The target is an HTH luxR-type domain-containing protein from Flavobacteriaceae, and the sequence shown may be only one domain of it. Proteins of this class typically use the helix-turn-helix to bind DNA. The binder is a 94-residue minibinder.

Target sequence: MTTHENILIGSDSSASLAAILKSLQTVNQYSFITATRMSDIIQISKSVQPVLIILSFRDNQNIINSLLSYNSNFSIPLLCLRQKNEHRELKIKEHIIVFTQSFEYGVQSNHLSTNIQGILKLIQHKATSATSCTQHSLLSNDQTKDLTRFTLELDQKKAVLDKIKERIKQLYADVDASTKAQLMSIVNTIKMTRNDRKHWDDFKRYFENINPNFLKTLSEKFPCLTAKDLKYCCYLKMNMSNEDIRLILGINQESVRTHKYRLKKKMVLKKHQDLRNYLQTFAS

Starting binder: RYRIRIRPRDPDADVRFILTLEPRRPDDPTLEDLRIDGNTITLTFSNFRPGASILIALGPAPIDAAEPYDPDSPDLRYRTERRDGFTFVRVRRR

In silico complex, binder last:
């Protein structure tokens, strides 16, 4: 039918479908299939095998449950667009890849197109890494899917909290001293309630199941490495490209190059030494 | 601004609106709105330059022959083809 891969977009609102399609007009590598009924989402996912399914229903959980009910081995990545008044967290089984993003944030300012391109590159990168193993049984798809989901959710949550913090700071000049003090308290609460340590601990647990002793050995040999340095090394050990790392972390290419240079300096690597190859010498 | 309406030939047909859009090329019109009213789907495009065309695929089955209709855009021309359970509607602006 098509010479391009397909992205399936499901919504119970034609206005939402139009907004999503309009925001994705710069994504010219894929055919877009739209559907408004759950039964059609299920049939198309089975027959077409889209590379991504975008869901924008009032009850995204119901769609996910139905997909799993028809295929317990369902493996197509999902991007769920959450409406403003949707407060309930999705109940996600560990074997499926689900990303979430607010509808308003994703559809405005081209954030949806950027995130889709990042998601698809990340999924393609994992498939490439898996095929580089010749005769070995690969690590569980569930572990790999959990790691990808966790990483992307963590970086998106951090970006949202940082944006809220900066928007509050922009108000400081426009309010009186009493109001400014209240806003500063909110900013400090955001700083203290950021769950970086918990998210890092969860990521570390999943990564260490796949790569035993890597972080322990690395930390023991180079105690000067920060938590951010160690996370970056984990991404390199997973053989992620610099472009994929940039998209996941929400930083520019210049910052990725600078971070790589700084890590090589901390590890006392010579200019010609390949950091990725060096990291592969550590215990798995 | 250009509206493209597509409806079943049989007004009582139970129509499933499964819309497929091919990858957008630089000169393609911009989709501005999508509306489903009963058995009629309406697409609104901007930047539909003379000589430009788009391809709209509806399906797969059970959609019977769907006919494009737009009383407000007389310079649009339509070609409909059914293939493998899909209805393809090519829309060209003169």
């Amino acid at each position: 039918m098509t010479t391009h891969e397909n992205i399936l977009i499901g919504s119970d609102s034609s206005a939402s479908l139009a907004a999503i399609l309009k925001s994705l007009q710069t994504v010219n590598q894929y055919s877009f299939i739209t559907a408004t009924r759950m039964s059609d989402i299920i049939q198309i996912s089975k027959s077409v095998q889209p590379v991504l399914i975008i869901l924008s229903f009032r009850d995204n959980q119901n769609i996910i449950n139905s997909l799993l009910s028809y295929n317990s081995n369902f493996s197509i990545p999902l991007l769920c667009l959450r409406q403003k008044n949707e407060h309930r967290e999705l109940k996600i089984k560990e074997h499926i890849i689900v990303f979430t993003q607010s509808f308003e944030y994703g559809v405005q300012s081209n954030h949806l197109s950027t995130n889709i391109q990042g998601i698809l590159k990340l999924i393609q990168h994992k498939a490439t890494s898996a095929t580089s193993c010749t005769q070995h049984s690969l690590l569980s798809n569930d572990q790999t899917k959990d790691l990808t989901r966790f990483t992307l959710e963590l970086d998106q949550k951090k970006a949202v909290l940082d944006k809220i913090k900066e928007r509050i700071k922009q108000l400081y000049a426009d309010v009186d001293a009493s109001t400014k003090a209240q806003l500063m308290s909110i900013v400090n609460t955001i700083k203290m309630t950021r769950n970086d340590r918990k998210h890092w601990d969860d990521f570390k647990r999943y990564f260490e199941n796949i790569n035993p002793n890597f972080l322990k050995t690395l930390s023991e040999k180079f105690p000067c490495l920060t938590a951010k340095d160690l996370k970056y090394c984990c991404y390199l050990k997973m053989n992620m490209s610099n472009e994929d790392i940039r998209l996941i972390l929400g930083i520019n290419q210049e910052s990725v190059r600078t971070h790589k240079y700084r890590l090589k300096k901390k590890m006392v690597l010579k200019k010609h030494q390949d950091l990725r190859n060096y990291l592969q010498t550590f215990a798995s | 601004r250009y509206r493209i309406r597509i409806r079943p030939r049989d007004p009582d047909a139970d129509v499933r609106f499964i819309l497929t859009l091919e990858p957008r090329r630089p000169d393609d019109p911009t989709l501005e709105d999508l509306r489903i009213d009963g058995n009629t789907i309406t697409l609104t495009f901007s930047n539909f330059r003379p000589g430009a065309s788009i391809l709209i695929a509806l399906g797969p089955a059970p959609i019977d022959a769907a006919e494009p209709y737009d009383p407000d855009s007389p310079d649009l021309r339509y070609r409909t083809e059914r293939r493998d359970g899909f209805t393809f509607v090519r829309v060209r602006r003169r």

The site lies toward the target's N-terminal end. At its center is a strand running from Ser31 to Ala35, flanked by helices that carry Ser14, Ala18, Leu21 and Lys22 on one side and Asp40 and Ile44 on the other. It therefore offers greasy patches, exposed strand backbone and a few charges: Lys22, Arg37 and Asp40.

The starting binder lays its strand 2 along the target strand, with backbone hydrogen bonds to target Thr34 and Phe32. Its strand 3 faces the first helices, and a loop around Asp14 and Arg16 reaches the charged end.

Structures and outcomes here are all computed; nothing has been measured. Each candidate is compared with the parent, the best design so far.

### Asp14 to leucine

The first candidate carries D14L. In the parent, Asp14 sits in a binder loop and forms a salt bridge with target Arg37.

The change is predicted to be very harmful, and the model no longer places the loop residue reliably. Leucine has no charge to offer Arg37, which probably accounts for much of the loss. The starting binder remains the parent.

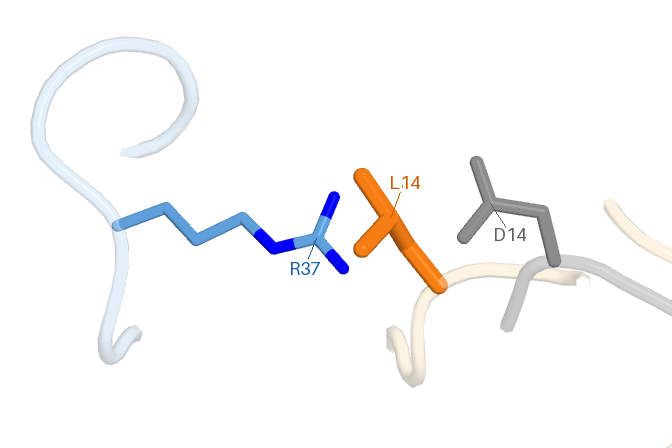
Close-up of D14L on the earlier pose, with the old side chain gray, the new one orange and target Arg37 blue. These views use one predicted model apiece and draw its polar contacts as dashes; a bond that most other predictions lack is treated as absent in the text.

### Phe17 and Ile36

This candidate combines F17Y/I36V. Phe17, in a loop, makes slight contact with target Thr34 and Ala35, while Ile36, in strand 3, packs against target Ser14.

The pair is disfavored by the calculation, and the parent stays. Neither new side chain has a dependable modelled position, so the contacts do not explain the result, and the two changes cannot be separated.

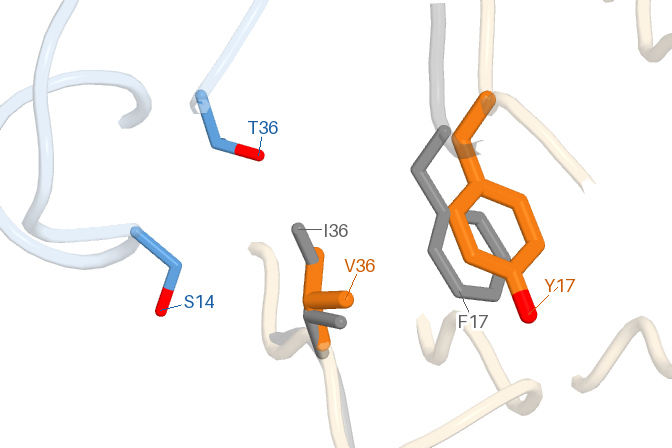
Close-up of F17Y/I36V on the earlier pose, with target Ser14 and Thr36.

### Leu19 and Leu21

Here the candidate is L19F/L21N, two changes in strand 2. Leu19 pairs with target Thr34 through backbone hydrogen bonds. Binder Leu21 pairs with target Phe32 in the same way, and its side chain packs on target Leu21.

Together the changes are predicted to be harmful, and the parent is kept. The new contacts are not resolved with confidence. Polar asparagine is a poor match for a greasy leucine, which may contribute, but the phenylalanine was not tested apart from it.

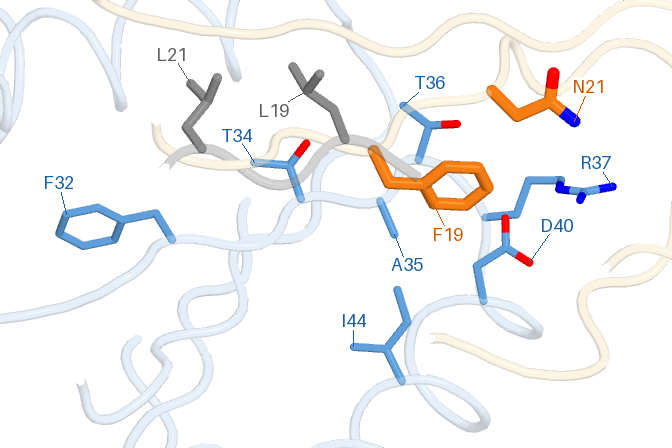
Close-up of L19F/L21N, with target Phe32, Thr34, Ala35, Thr36, Arg37, Asp40 and Ile44.

### Leu34 to valine

L34V shortens a strand 3 side chain that packs on target Leu17 and Ala18.

The calculation disfavors it, so the parent is unchanged. Valine's placement is uncertain in the model; being smaller, it probably fills the space beside the helix less well.

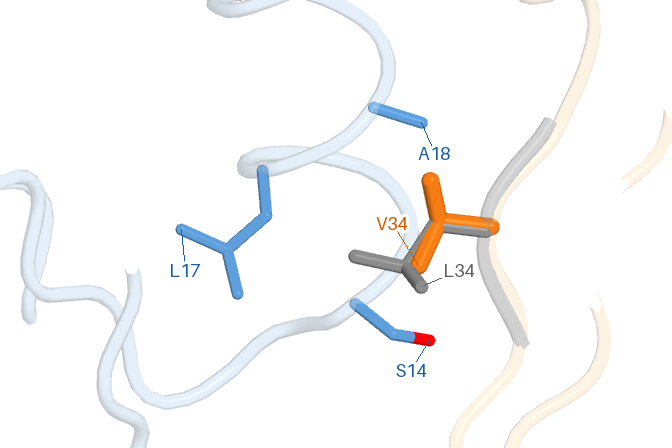
Close-up of L34V on the earlier pose, with target Ser14, Leu17 and Ala18.

### Asp33 to serine

Next comes D33S, also in strand 3. Asp33 only grazes target Ala18.

Even so, the change is predicted to be harmful, and the parent stands. Serine has no reliable modelled contacts, and the slight touch it replaces is too little to explain the loss.

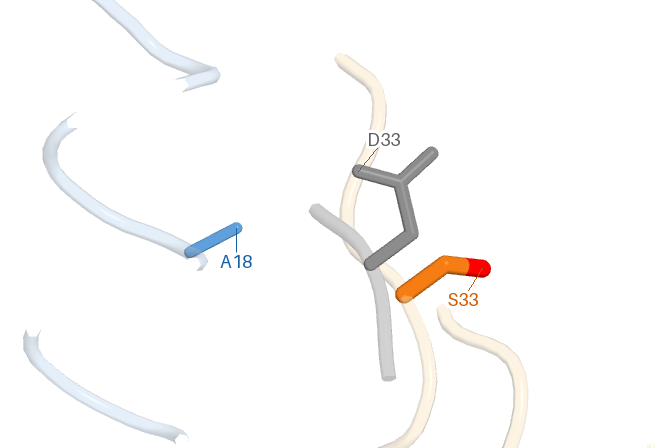
Close-up of D33S, with target Ala18.

### Ile36 to histidine

I36H returns to the strand 3 residue that packs on target Ser14, this time as a single change.

This candidate too is predicted to be harmful, leaving the parent in place. The model gives histidine no trustworthy position. A likely factor is the exchange of a greasy side chain for a polar one.

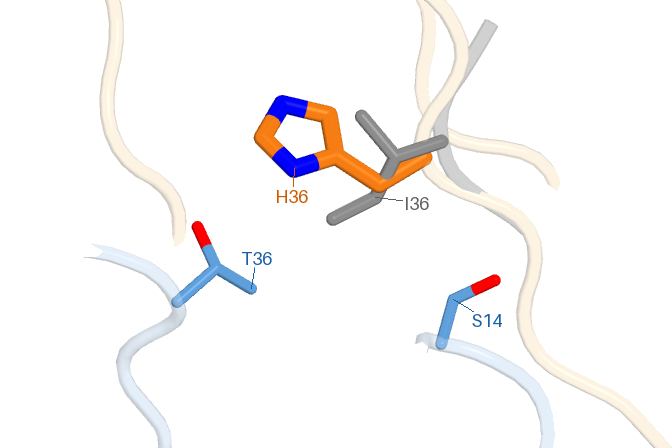
Close-up of I36H on the earlier pose, with target Ser14 and Thr36.

### Glu22 to proline

E22P alters the loop after strand 2, where Glu22 lightly touches target Ser31.

The change is predicted to be helpful, and the candidate becomes the new parent. Pro22 makes light contact with target Tyr30 as well as Ser31, and the whole pose shifts a little. Since the contacts remain slight, the benefit may come from proline's stiffness holding the loop in shape.

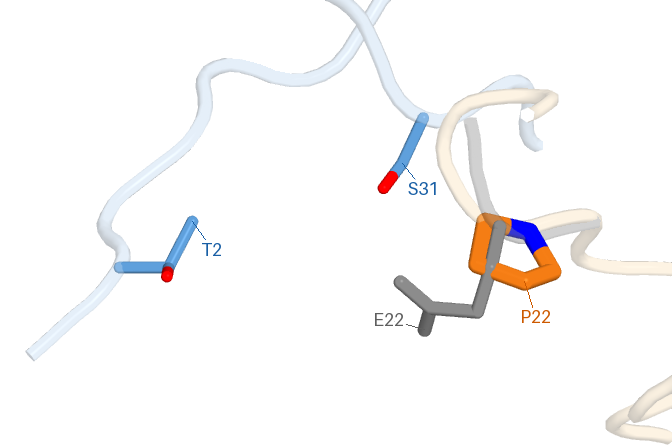
Close-up of E22P, with target Thr2 and Ser31.

### Leu21 and Ala66

The candidate joins L21F/A66I. Binder Leu21 packs on target Leu21 and pairs with the backbone of target Phe32; Ala66, in a loop, has no steady target contact.

The calculation favors the pair, and both changes carry forward. Phe21 keeps the packing and the backbone pairing, while Ile66 still lacks a steady contact. The pose shifts, and Arg16 and Pro23 lose some packing elsewhere. A larger aromatic ring may cover target Leu21 better, though the test does not isolate it from A66I.

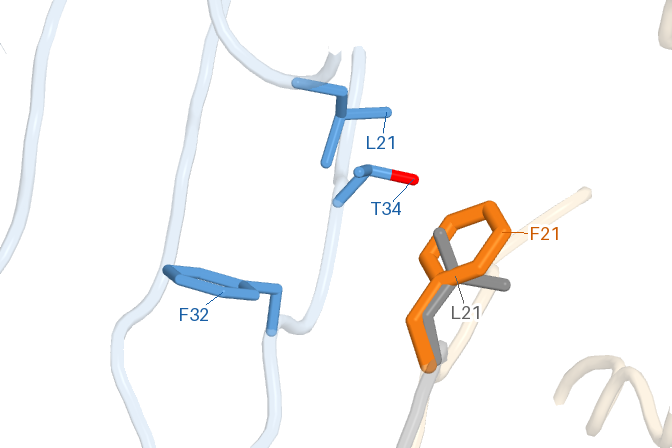
Close-up of L21F, with target Leu21, Phe32 and Thr34.

### Ile18 to tyrosine

I18Y enlarges a strand 2 side chain that packs on target Asp40 and Ile44.

It is predicted to be very harmful, and the parent holds. Tyrosine cannot be placed with confidence, perhaps because its bulk does not fit the space that isoleucine occupies.

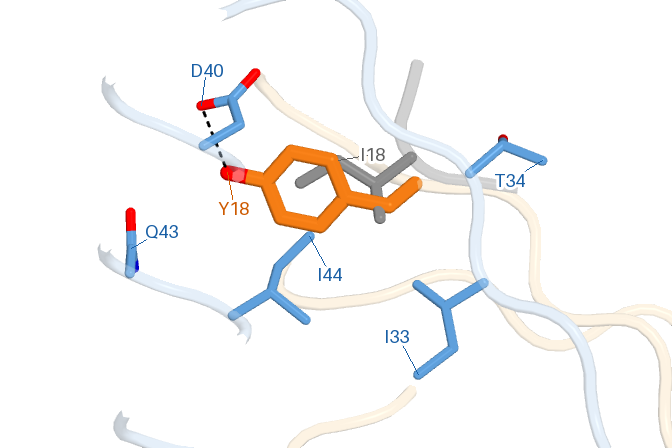
Close-up of I18Y, with target Ile33, Thr34, Asp40, Gln43 and Ile44.

### Pro22 and Thr30

This candidate makes P22S/T30E. Pro22 lightly touches target Tyr30 and Ser31, and Thr30, in strand 3, lightly touches target Gln25.

The combination is predicted to be harmful, so neither change is kept. Ser22 brushes target Met1 and Ser31, and Glu30 still only brushes Gln25. Arg16, Thr20 and Pro23 gain packing as the pose shifts, yet this does not rescue the candidate. Losing proline's stiffness may matter, but T30E clouds the reading.

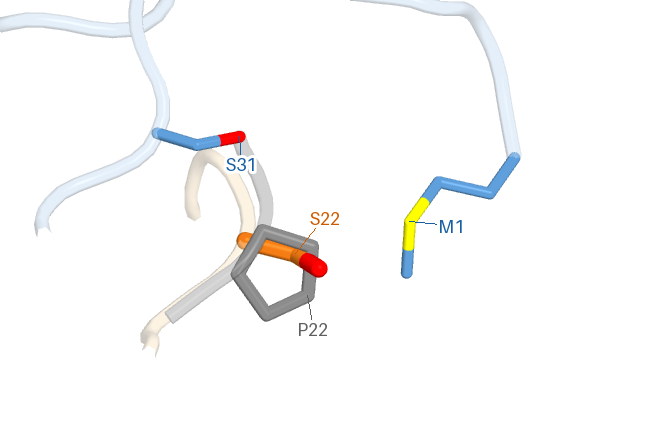
Close-up of P22S, with target Met1 and Ser31.

### Phe21 and Glu32

F21R/E32I changes two strands at once. Phe21 packs on target Leu21 and pairs with Phe32, while Glu32, in strand 3, forms a salt bridge with target Lys22.

The calculation strongly disfavors the candidate, and the parent remains. The binder settles into a different pose: Arg21 forms a salt bridge with target Asp40 but crowds the like-charged Arg37, and Ile32 only grazes Asp40, Gln43 and Ile44. The loss of the Lys22 salt bridge probably contributes, though the two changes are not separated.

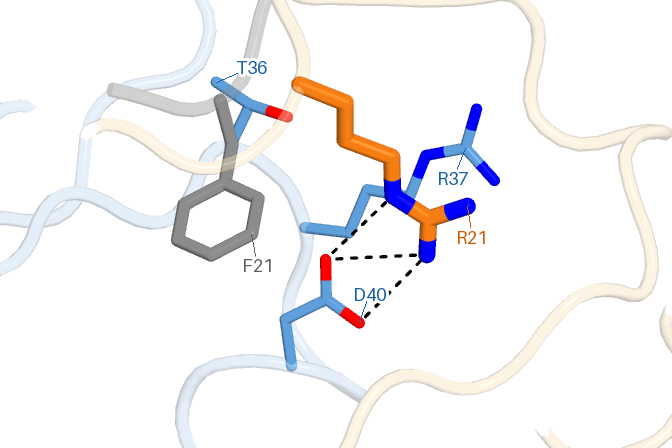
Close-up of F21R, with the old binder laid onto the new pose and target Thr36, Arg37 and Asp40.

### Phe21 to lysine

F21K tests a positive charge at position 21 by itself, replacing the ring that packs on target Leu21.

The outcome is predicted to be very harmful, and the parent is retained. Lysine has no reliable placement. A charged side chain is a poor partner for greasy Leu21, which plausibly explains the loss.

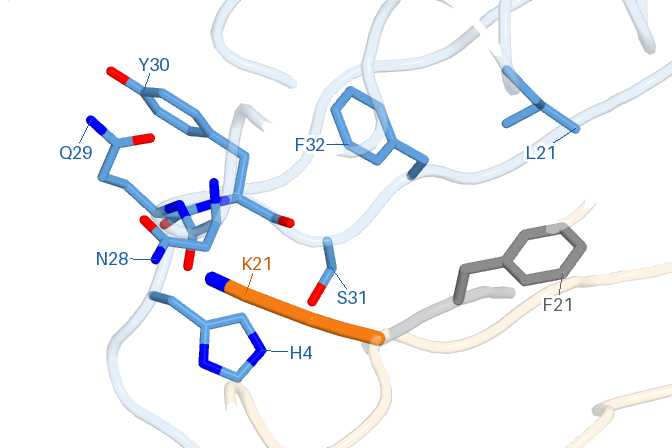
Close-up of F21K on the earlier pose, with target His4, Leu21, Asn28, Gln29, Tyr30, Ser31 and Phe32.

### Arg16 to asparagine

R16N acts on the loop before strand 2, where Arg16 forms a salt bridge with target Asp40.

Again the change is predicted to be very harmful, and the parent stays. The model does not settle on contacts for asparagine, which is neutral and so cannot replace the salt bridge.

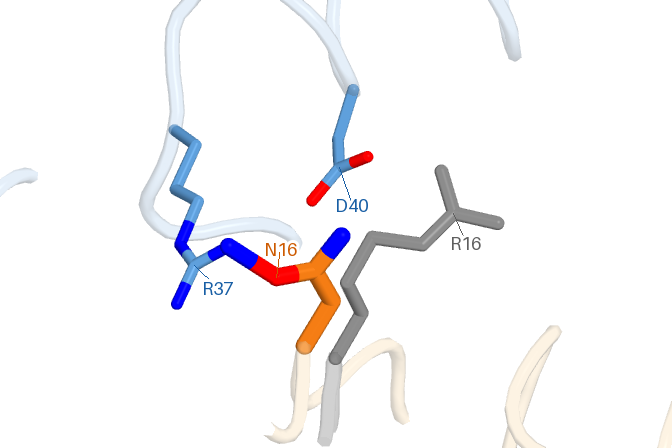
Close-up of R16N, with target Arg37 and Asp40.

### Ile18 and Leu19

I18A/L19V trims two neighbors in strand 2. Ile18 packs on target Asp40 and Ile44; Leu19 pairs with target Thr34 through its backbone.

The calculation strongly disfavors the pair, and the parent is unchanged. Neither replacement is placed with confidence. Both are smaller, so lost packing is a reasonable suspicion, but the share of each is unknown.

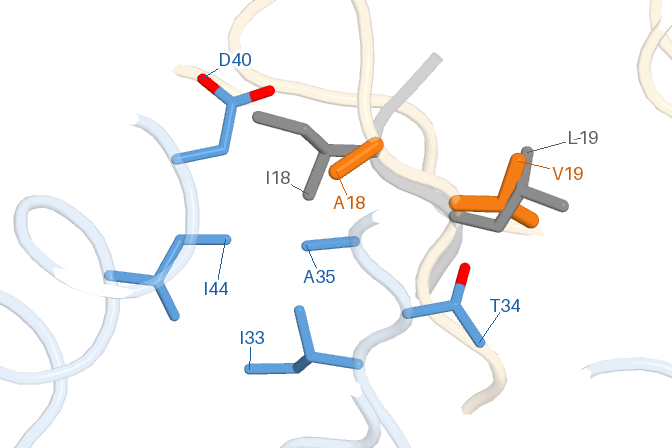
Close-up of I18A/L19V, with target Ile33, Thr34, Ala35, Asp40 and Ile44.

### Glu32 to lysine

E32K reverses the charge of the strand 3 residue that forms a salt bridge with target Lys22.

This is predicted to be very harmful, so the parent keeps Glu32. The new side chain's position is unreliable, but setting lysine opposite lysine would replace attraction with repulsion.

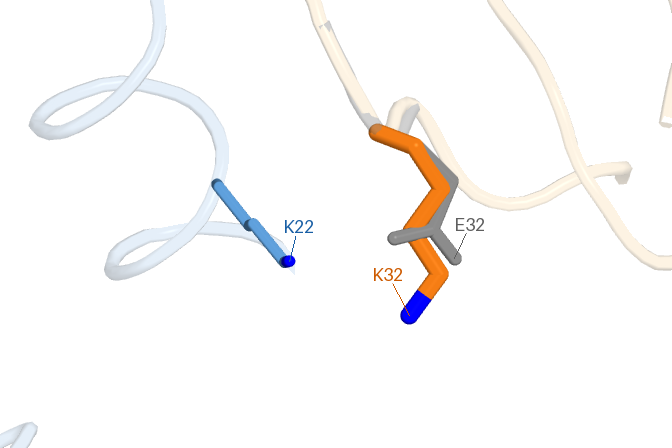
Close-up of E32K on the earlier pose, with target Lys22.

### Thr20 to isoleucine

T20I changes a strand 2 residue that lightly touches target Phe32 and Ile33.

The change is predicted to be helpful, and it is carried forward. Ile20 packs on target Ile33 and Leu138, and as the pose shifts, the backbone of Val15 gains a hydrogen bond to target Arg37. A greasier side chain likely suits these greasy neighbors better than threonine.

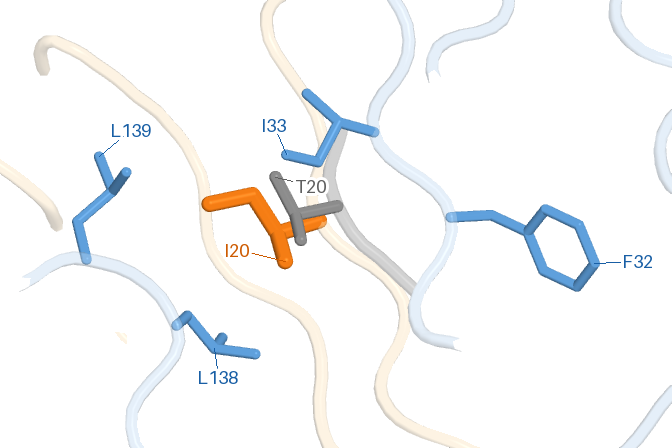
Close-up of T20I, with the old binder laid onto the new pose and target Ile33, Phe32, Leu138 and Leu139.

### The finished design

The T20I candidate is the overall best. It carries E22P, L21F, A66I and T20I, and is predicted to be far better than the starting binder.

Final binder: RYRIRIRPRDPDADVRFILIFPPRRPDDPTLEDLRIDGNTITLTFSNFRPGASILIALGPAPIDAIEPYDPDSPDLRYRTERRDGFTFVRVRRR

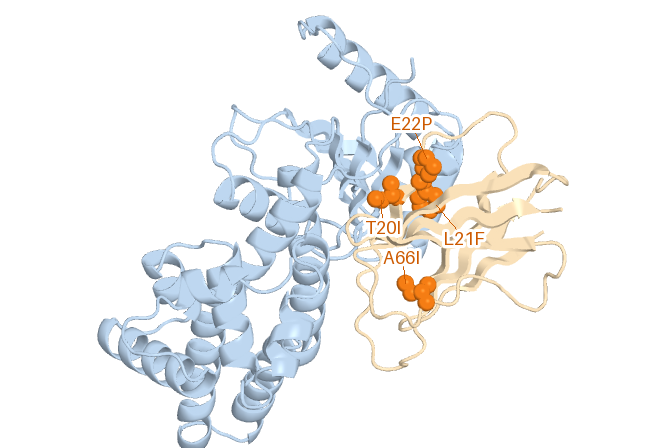
The whole final complex, with the target pale blue, the binder pale orange and the changed side chains as orange spheres.

### What this target wants from a binder

The predictions favor a greasy strand 2 laid along the target strand. Position 20 does well with isoleucine, against target Ile33 and Leu138. Position 21 needs a nonpolar side chain against target Leu21: phenylalanine is present in a favored pair, whereas lysine alone is strongly disfavored. Position 18 appears to want isoleucine. Tyrosine fails there, and alanine fails in a pair.

Charges should complement the target's. Asp14 faces Arg37, Arg16 faces Asp40 and Glu32 faces Lys22; neutralizing either of the first two, or reversing the third, is predicted to cost a great deal.

On strand 3, leucine at 34 and isoleucine at 36 are the better choices among those tried, beside the helix that carries Ser14 and Ala18. Asp33 is also best kept, for reasons the contacts do not show. In the loop, proline at 22 is favored over glutamate, and its replacement by serine fares worse, although only alongside T30E. The value of A66I on its own remains unknown.

What to avoid, then, is a charge against the greasy center, a like charge facing Lys22, and the loss of a salt-bridge partner at the edges.